# Nanobody recognition of a bacterial DUF4258 protein

The surface that this nanobody covers on its target, a bacterial DUF4258 domain-containing protein, spans an acidic strand, an arginine-bearing loop, and a helix with its preceding loop. Every structure and binding outcome described here is computed rather than measured.

Target sequence: MSRDKKQGHEMGWTTVVWNDDPQDGNIEHVEQHGLTVEEVEHVLSDFDRMEVSRRSGLPIIFGFLPDGRRVAVVIEEFDDSTVYPVTAFEVRV

Starting nanobody: QVQLVESGGGLVQPGGSLRLSCAASGRLAEIFSKLTMAWFRQAPGQGLEAVATIGAFTGRAYYADSVKGRFTISRDNSKNTLYLQMNSLRAEDTAVYYCAAHPGFLGGQDYWGQGTLVTVSS

The predicted pose of the binder on its target:
């Protein structure tokens, strides 16, 4: 349902870049944090907050997964439609 | 001990320019092209502010609104050096400027330089 909401947020990323390199790729990295590619893409398509990371200065977004987990995704943007997830992790309150 | 060293700070008149440099050494030099790197600043009595960030994967630069159009971040991977070109300087740009490196999933902690003081004053 939320994957079809192309205009729910002001950001319109339609392409997420995934690299499967076991050392330098972002797939292995997010999976080591207990998240899947699909879960990260869910947050990228349906997030409620975007800030500047106080740690790195990159954009960081926040959203809820359908199971209720709060997830943050740090990104780099290639352009207005294409994004690279740098890292992702669960955030607890 | 310090793997990031800033230089280029000093006293400058309003409207002037400065170029800051941050040289990486040791392990950070070996992995320089894979680092997310940034300039932060801290004015007296203020917290740290992210000024400019350059991404490792895209090379895209991100700027604080207060410096957009005046400051330019860049990196030279062949020299393991990060730069901040600061133009049209204002009194409110007075701060200690820090270089920071974030290795991401390569492991290890974030790294910070010792800071370089920029004073913009008549």
């Amino acid at each position: 349902m939320s994957r079809d909401k192309k205009q729910g947020h002001e950001m319109g990323w339609t392409t997420v870049v995934w690299n499967d390199d076991p050392q330098d790729g972002n797939i292995e990295h997010v999976e080591q944090h207990g998240l899947t590619v699909e879960e990260v893409e869910h947050v990228l398509s349906d997030f409620d907050r975007m800030e500047v990371s106080r740690r790195s200065g990159l954009p960081i977004i926040f959203g809820f997964l359908p199971d209720g987990r709060r997830v943050a995704v740090v990104i780099e943007e290639f352009d207005d439609s294409t994004v690279y997830p740098v890292t992702a992790f669960e955030v607890r309150v | 001990q310090v793997q990031l060293v800033e230089s280029g700070g000093g006293l400058v008149q309003p409207g002037g320019s400065l170029r800051l440099s941050c040289a990486a050494s040791g392990r950070l030099a070996e992995i320089f092209s894979k680092l997310t790197m940034a300039w932060f600043r801290q004015a007296p009595g203020q917290g740290l502010e992210a000024v400019a960030t350059i991404g490792a994967f895209t090379g895209r630069a991100y700027y604080a609104d207060s410096v957009k159009g005046r400051f330019t971040i860049s990196r030279d991977n062949s020299k393991n050096t990060l730069y901040l070109q600061m133009n049209s300087l204002r009194a409110e740009d007075t701060a200690v400027y820090y270089c920071a490196a974030h290795p991401g999933f390569l492991g290890g902690q974030d790294y910070w330089g010792q800071g370089t003081l920029v004073t913009v004053s008549s």

Numbering runs sequentially along each chain, without an antibody scheme. Of the binder's three recognition loops, CDR1 reaches target D24 and L58, CDR2 lies against G57–P59 and E76–F78, and CDR3 meets R55, S56 and H29. Each round mutates the best design so far, called the reference, and is judged against it.

## 1. F57->M/Y62->D

For the F57->M/Y62->D variant, predicted binding deteriorates sharply. In the reference, binder F57 rests against target E76, Y84 and V86, while binder Y62 covers L58 and P59 and hydrogen-bonds to E77. The variant cannot be placed reliably. Lost aromatic packing and a new carboxylate near target E77 are both plausible causes.

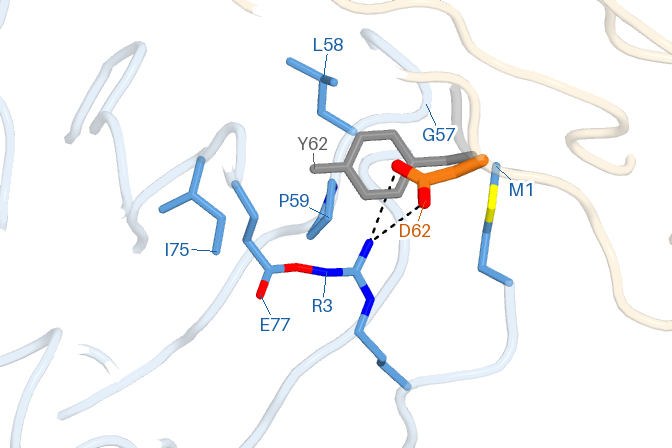
Y62->D near target L58, P59 and E77, with the old side chain gray, the new one orange and target residues blue. The close-ups each come from a single predicted structure, whose polar contacts are dashed; the text goes by what most predictions agree on, which may be fewer bonds.

## 2. R60->F/H102->I

R60->F/H102->I pushes modelled binding far downward. Binder H102 lies against target R55 and S56, whereas isoleucine keeps only S56. Binder position 60 merely grazes the acidic strand with either side chain. A looser fit at the target's arginine loop may contribute, but the mutations are not tested separately.

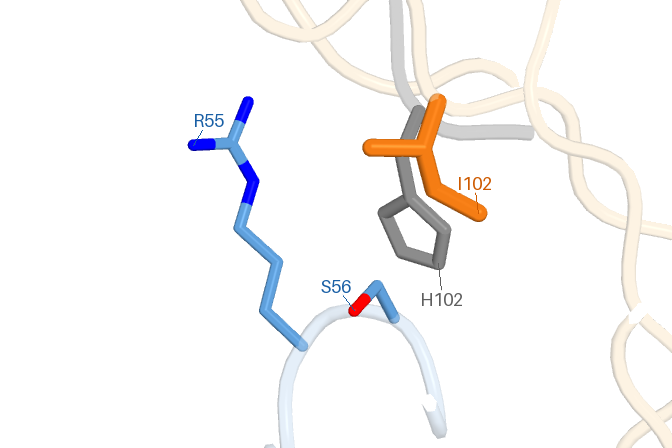
H102->I beside target R55 and S56.

## 3. F105->Y/G108->Q

In the computed complex, F105->Y/G108->Q binds more favorably than the reference and replaces it. Tyrosine retains the contact with target H29, extends to Q23 and D24, and hydrogen-bonds to the D24 backbone. Binder Q108 only brushes target R55. The added hydroxyl plausibly suits this polar loop, although the gain belongs to the pair.

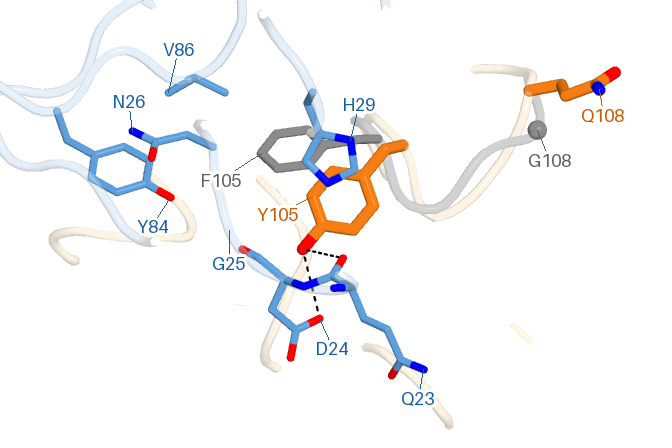
F105->Y/G108->Q with target Q23, D24 and H29.

## 4. R60->W/D110->R

R60->W/D110->R is classed by prediction as strongly affinity-reducing. Beforehand, binder R60 lies against target E77, and binder D110 forms a salt bridge with target R55. No dependable complex emerges afterward. The charge reversal would set arginine against arginine, a likely penalty whatever tryptophan contributes.

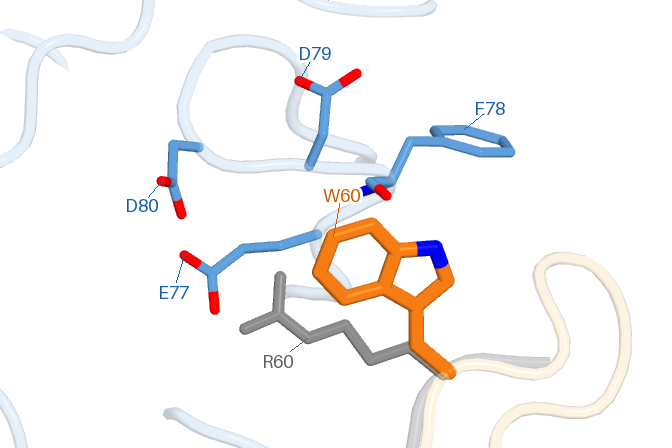
R60->W overlaid on the reference pose, near target E77, F78 and D79.

## 5. G55->Q/Y105->F

The expected consequence of G55->Q/Y105->F for complex formation is a large loss. Binder G55 sits close to target L58 and E76, where glutamine may lack room, and phenylalanine removes the hydroxyl near the target D24 backbone. With the variant's placement uncertain, these explanations remain tentative.

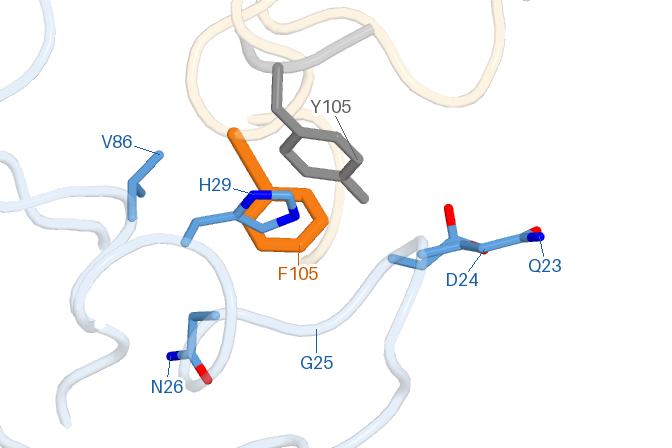
Y105->F overlaid on the reference pose, near target Q23, D24 and H29.

## 6. T58->N

The computed outcome of T58->N for target engagement is a severe loss. Binder T58 hydrogen-bonds to target E76 through both backbone and side chain, and nestles along E76–F78. Asparagine is also polar, yet yields no convincing binding geometry, which suggests that polarity alone is insufficient here.

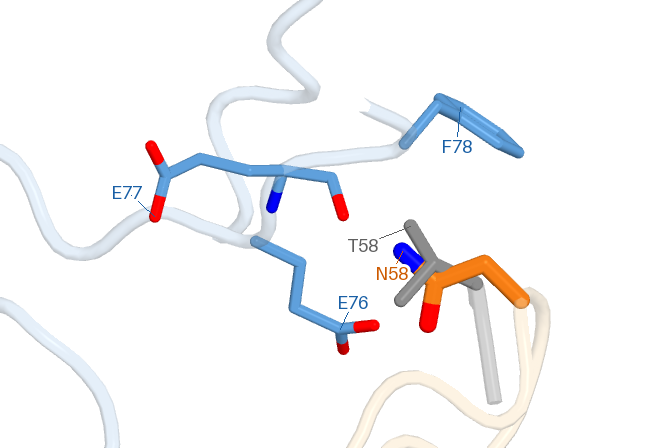
T58->N overlaid on the reference pose, beside target E76, E77 and F78.

## 7. Y105->S

For Y105->S, predicted binding persists essentially unchanged, and the reference stays. Serine only skims target Q23 and H29, giving up tyrosine's packing and its hydrogen bond to D24. The salt bridge from binder K34 to target D24 also disappears. These interactions appear to matter less than their geometry suggests.

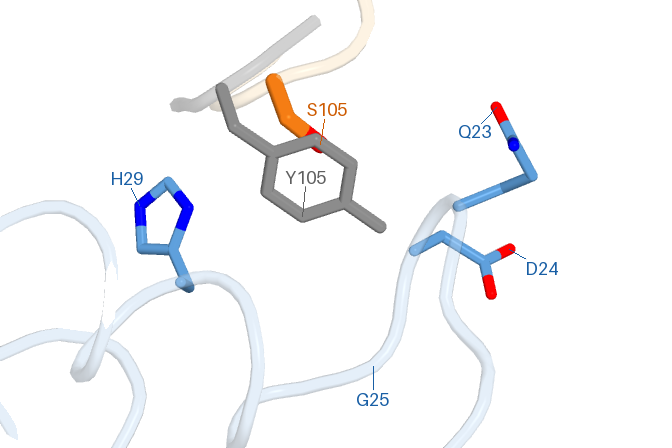
Y105->S near target Q23, D24 and H29.

## 8. F57->I

F57->I pushes modelled binding upward and is carried forward. Isoleucine preserves the backbone hydrogen bond to target E76 and the packing against E76 and Y84, while exchanging V86 for F78. Its compact, branched shape may fit better beside these aromatic rings. The gain comes even though binder K34 loses its salt bridge to target D24.

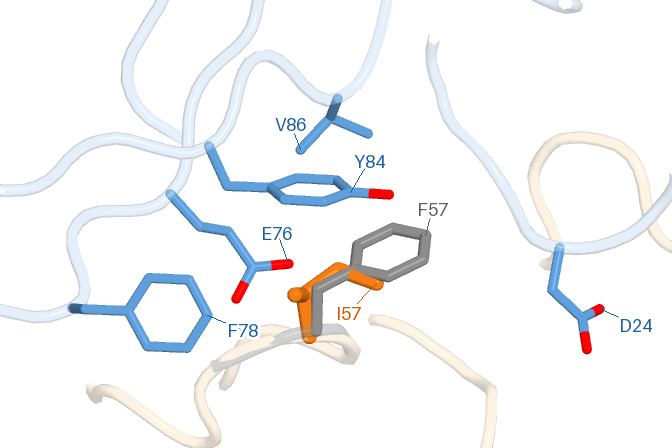
F57->I among target E76, F78, Y84 and V86.

## 9. D110->Y

In the computed complex, D110->Y binds far less favorably than the reference. Tyrosine still touches target R55, but a hydrogen bond replaces the salt bridge, and binder H102 disengages from target R55 and S56. A neutral partner seems a poor substitute for the carboxylate.

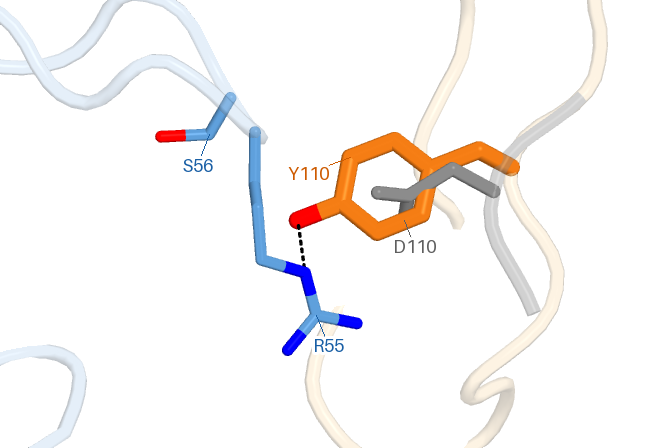
D110->Y beside target R55 and S56.

## 10. T53->Y/Y105->T

Prediction classes T53->Y/Y105->T as strongly affinity-reducing. Binder T53 fits against target G57 and L58 and hydrogen-bonds to the G57 backbone. Binder Y105, in the current reference, touches target H29 and hydrogen-bonds to T87. The variant has no trustworthy placement. Since serine is tolerated at 105 in round 7, crowding at 53 is the likelier cause.

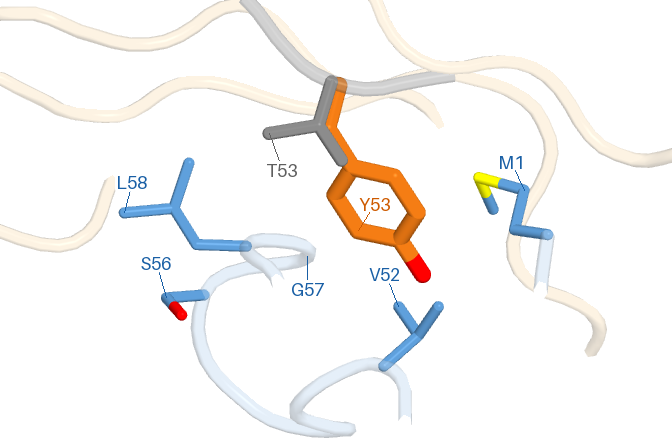
T53->Y near target S56, G57 and L58.

## 11. T36->V/I57->L

T36->V/I57->L brings a large expected loss in complex formation. Binder V36 meets target L58 just as threonine does. Binder L57 keeps target F78, Y84 and the backbone hydrogen bond to E76, losing only its packing against E76. Such modest differences do not explain the size of the loss.

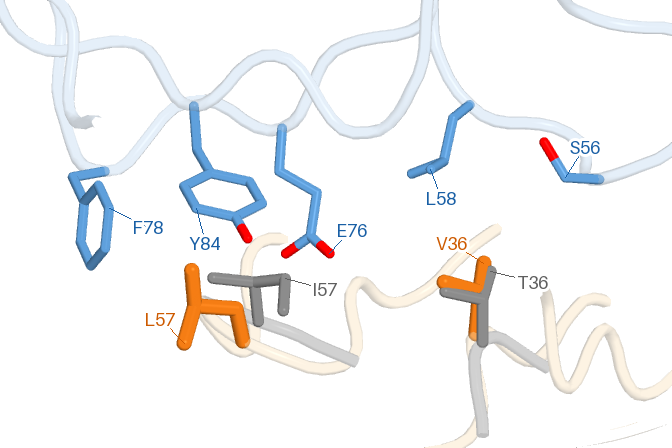
T36->V/I57->L with target L58, E76, F78 and Y84.

## 12. T53->W/L106->Y

For target engagement, the computed outcome of T53->W/L106->Y is a steep decline. In the reference, binder L106 hardly reaches target D24, whereas binder T53 sits directly against the target backbone at G57. The variant's orientation is unresolved. As in round 10, a large ring at 53 may obstruct close approach, though neither round isolates it.

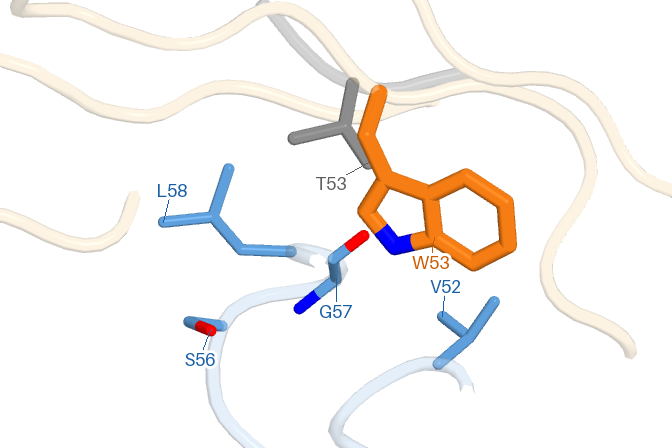
T53->W near target V52, G57 and L58.

## 13. R60->G

For R60->G, predicted binding deteriorates. Glycine gives up the contact with target E77, and binder Y62 loses its hydrogen bond to that glutamate's side chain. Arginine may help position E77 while complementing the strand's negative charge.

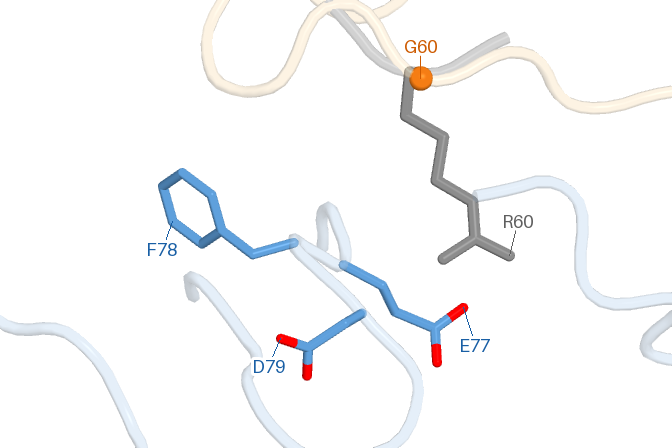
R60->G beside target E77, F78 and D79.

## 14. R60->Y/Y105->A

R60->Y/Y105->A moves modelled binding downward. Binder Y60 makes only glancing contact with target E77 and F78, while binder A105 scarcely reaches H29 and lacks the hydrogen bond to T87. Packing on target F78 and R55 thins elsewhere, although binder T58 gains a hydrogen bond to the E77 backbone. Removing arginine could account for the decline, as in round 13.

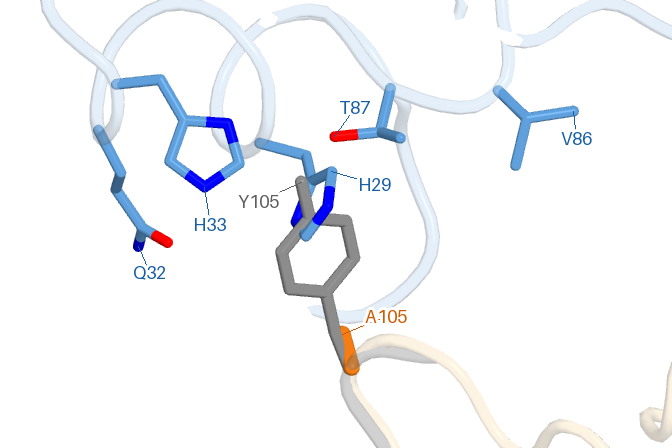
Y105->A near target H29, Q32 and T87.

## 15. T58->R/Y105->N

In the computed complex, T58->R/Y105->N binds about as favorably as the reference, which is retained. Binder R58 loses threonine's side-chain hydrogen bond to target E76 but keeps the backbone bond and the F78 contact. Binder N105 holds target H29 without bonding to T87. Meanwhile, the backbones of binder G59 and R60 gain hydrogen bonds to E76, and the salt bridge to target D24 returns. These additions may supply compensation that T58->N lacks.

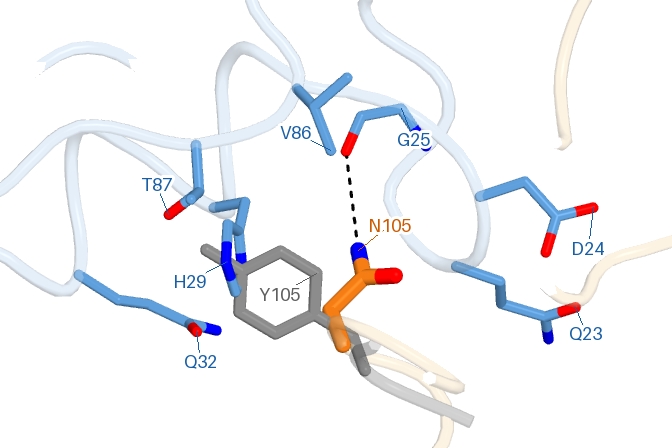
Y105->N near target D24, H29 and T87.

## 16. G104->I/Y105->G

G104->I/Y105->G is predicted to be affinity-enhancing and becomes the reference. Binder I104 rests on target D24, where glycine has no lasting contact, and the binder G105 backbone hydrogen-bonds to target H29. Binder L106 now lies against helix residues E28 and H29, and binder K34 regains its salt bridge. Moving the bulk along the loop and adding flexibility at 105 may together let CDR3 settle onto the helix.

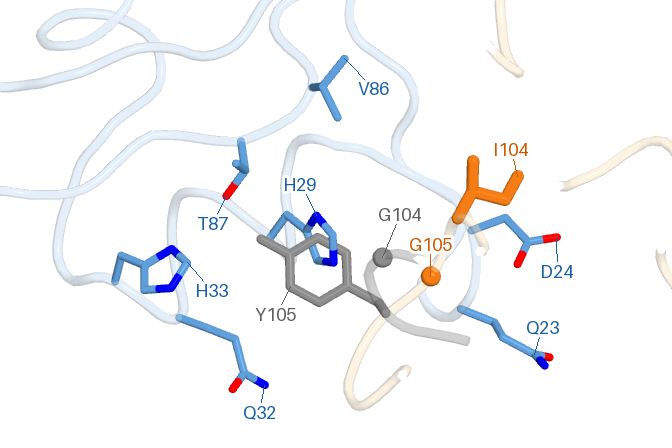
G104->I/Y105->G with target D24, H29 and Q32.

## 17. T36->A/D110->R

The expected effect of T36->A/D110->R on complex formation is a large loss. Alanine shortens a side chain that touches target L58, and arginine replaces the acidic partner of target R55. No reliable arrangement is found. Charge repulsion is a reasonable inference, consistent with round 4, though alanine may add to the cost.

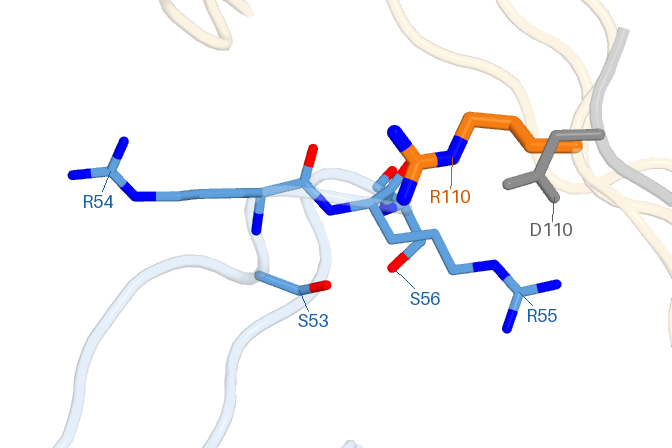
D110->R overlaid on the reference pose, near target R54, R55 and S56.

## 18. I57->F

The computed outcome of I57->F is a major loss of target engagement. Phenylalanine trades target F78 for V86, reversing the exchange in round 8. In addition, binder I104 leaves target D24, and binder L106 leaves E28 and H29. The fit of CDR2 therefore seems to influence how CDR3 is seated.

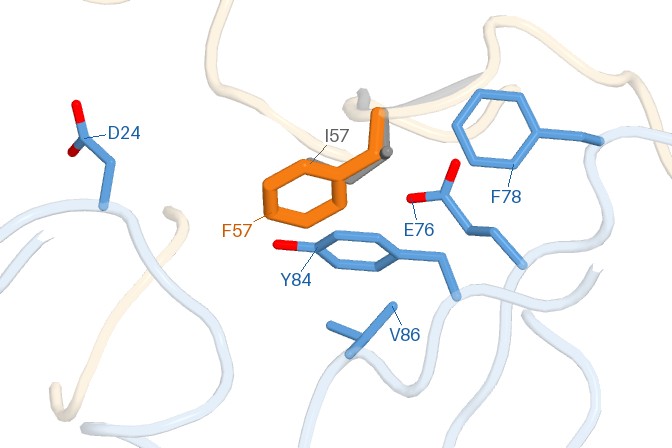
I57->F among target E76, F78, Y84 and V86.

## What the target wants from a binder

The best design is the round 16 variant, which carries F57->I/G104->I/F105->G/G108->Q relative to the start. Its predicted binding is far better than the starting design's, and its interface is modelled with confidence.

Final nanobody: QVQLVESGGGLVQPGGSLRLSCAASGRLAEIFSKLTMAWFRQAPGQGLEAVATIGAITGRAYYADSVKGRFTISRDNSKNTLYLQMNSLRAEDTAVYYCAAHPIGLGQQDYWGQGTLVTVSS

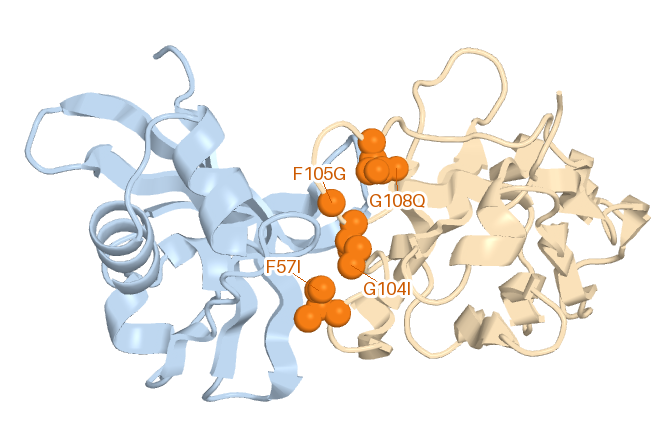
The whole final complex, with the target pale blue, the binder pale orange and side chains that differ from the start as orange spheres.

Along the target's strands, the predictions favor a closely fitted CDR2 whose backbone hydrogen-bonds to target E76. They prefer branched, hydrophobic I57 against target F78 and Y84, with positively charged R60 and aromatic, hydrogen-bonding Y62 at target E77. Small threonines at binder positions 36 and 53 accommodate target L58. Threonine also suits binder position 58, although arginine is tolerated there alongside Y105->N.

In CDR3, the predictions favor acidic D110 opposite target R55, with H102 alongside. Near the helix, they prefer a glycine flanked by aliphatic I104 and L106, with the leucine reaching target E28, H29 and Q32. An aromatic ring at binder position 105 is dispensable, and the contribution of Q108 remains unresolved.

The predictions disfavor removing the charge at binder positions 60 or 110, phenylalanine at 57 and asparagine at 58. On the less direct evidence of paired mutations, they also argue against added bulk at 53 or 55, replacing Y62 or H102, and even the conservative T36->V/I57->L.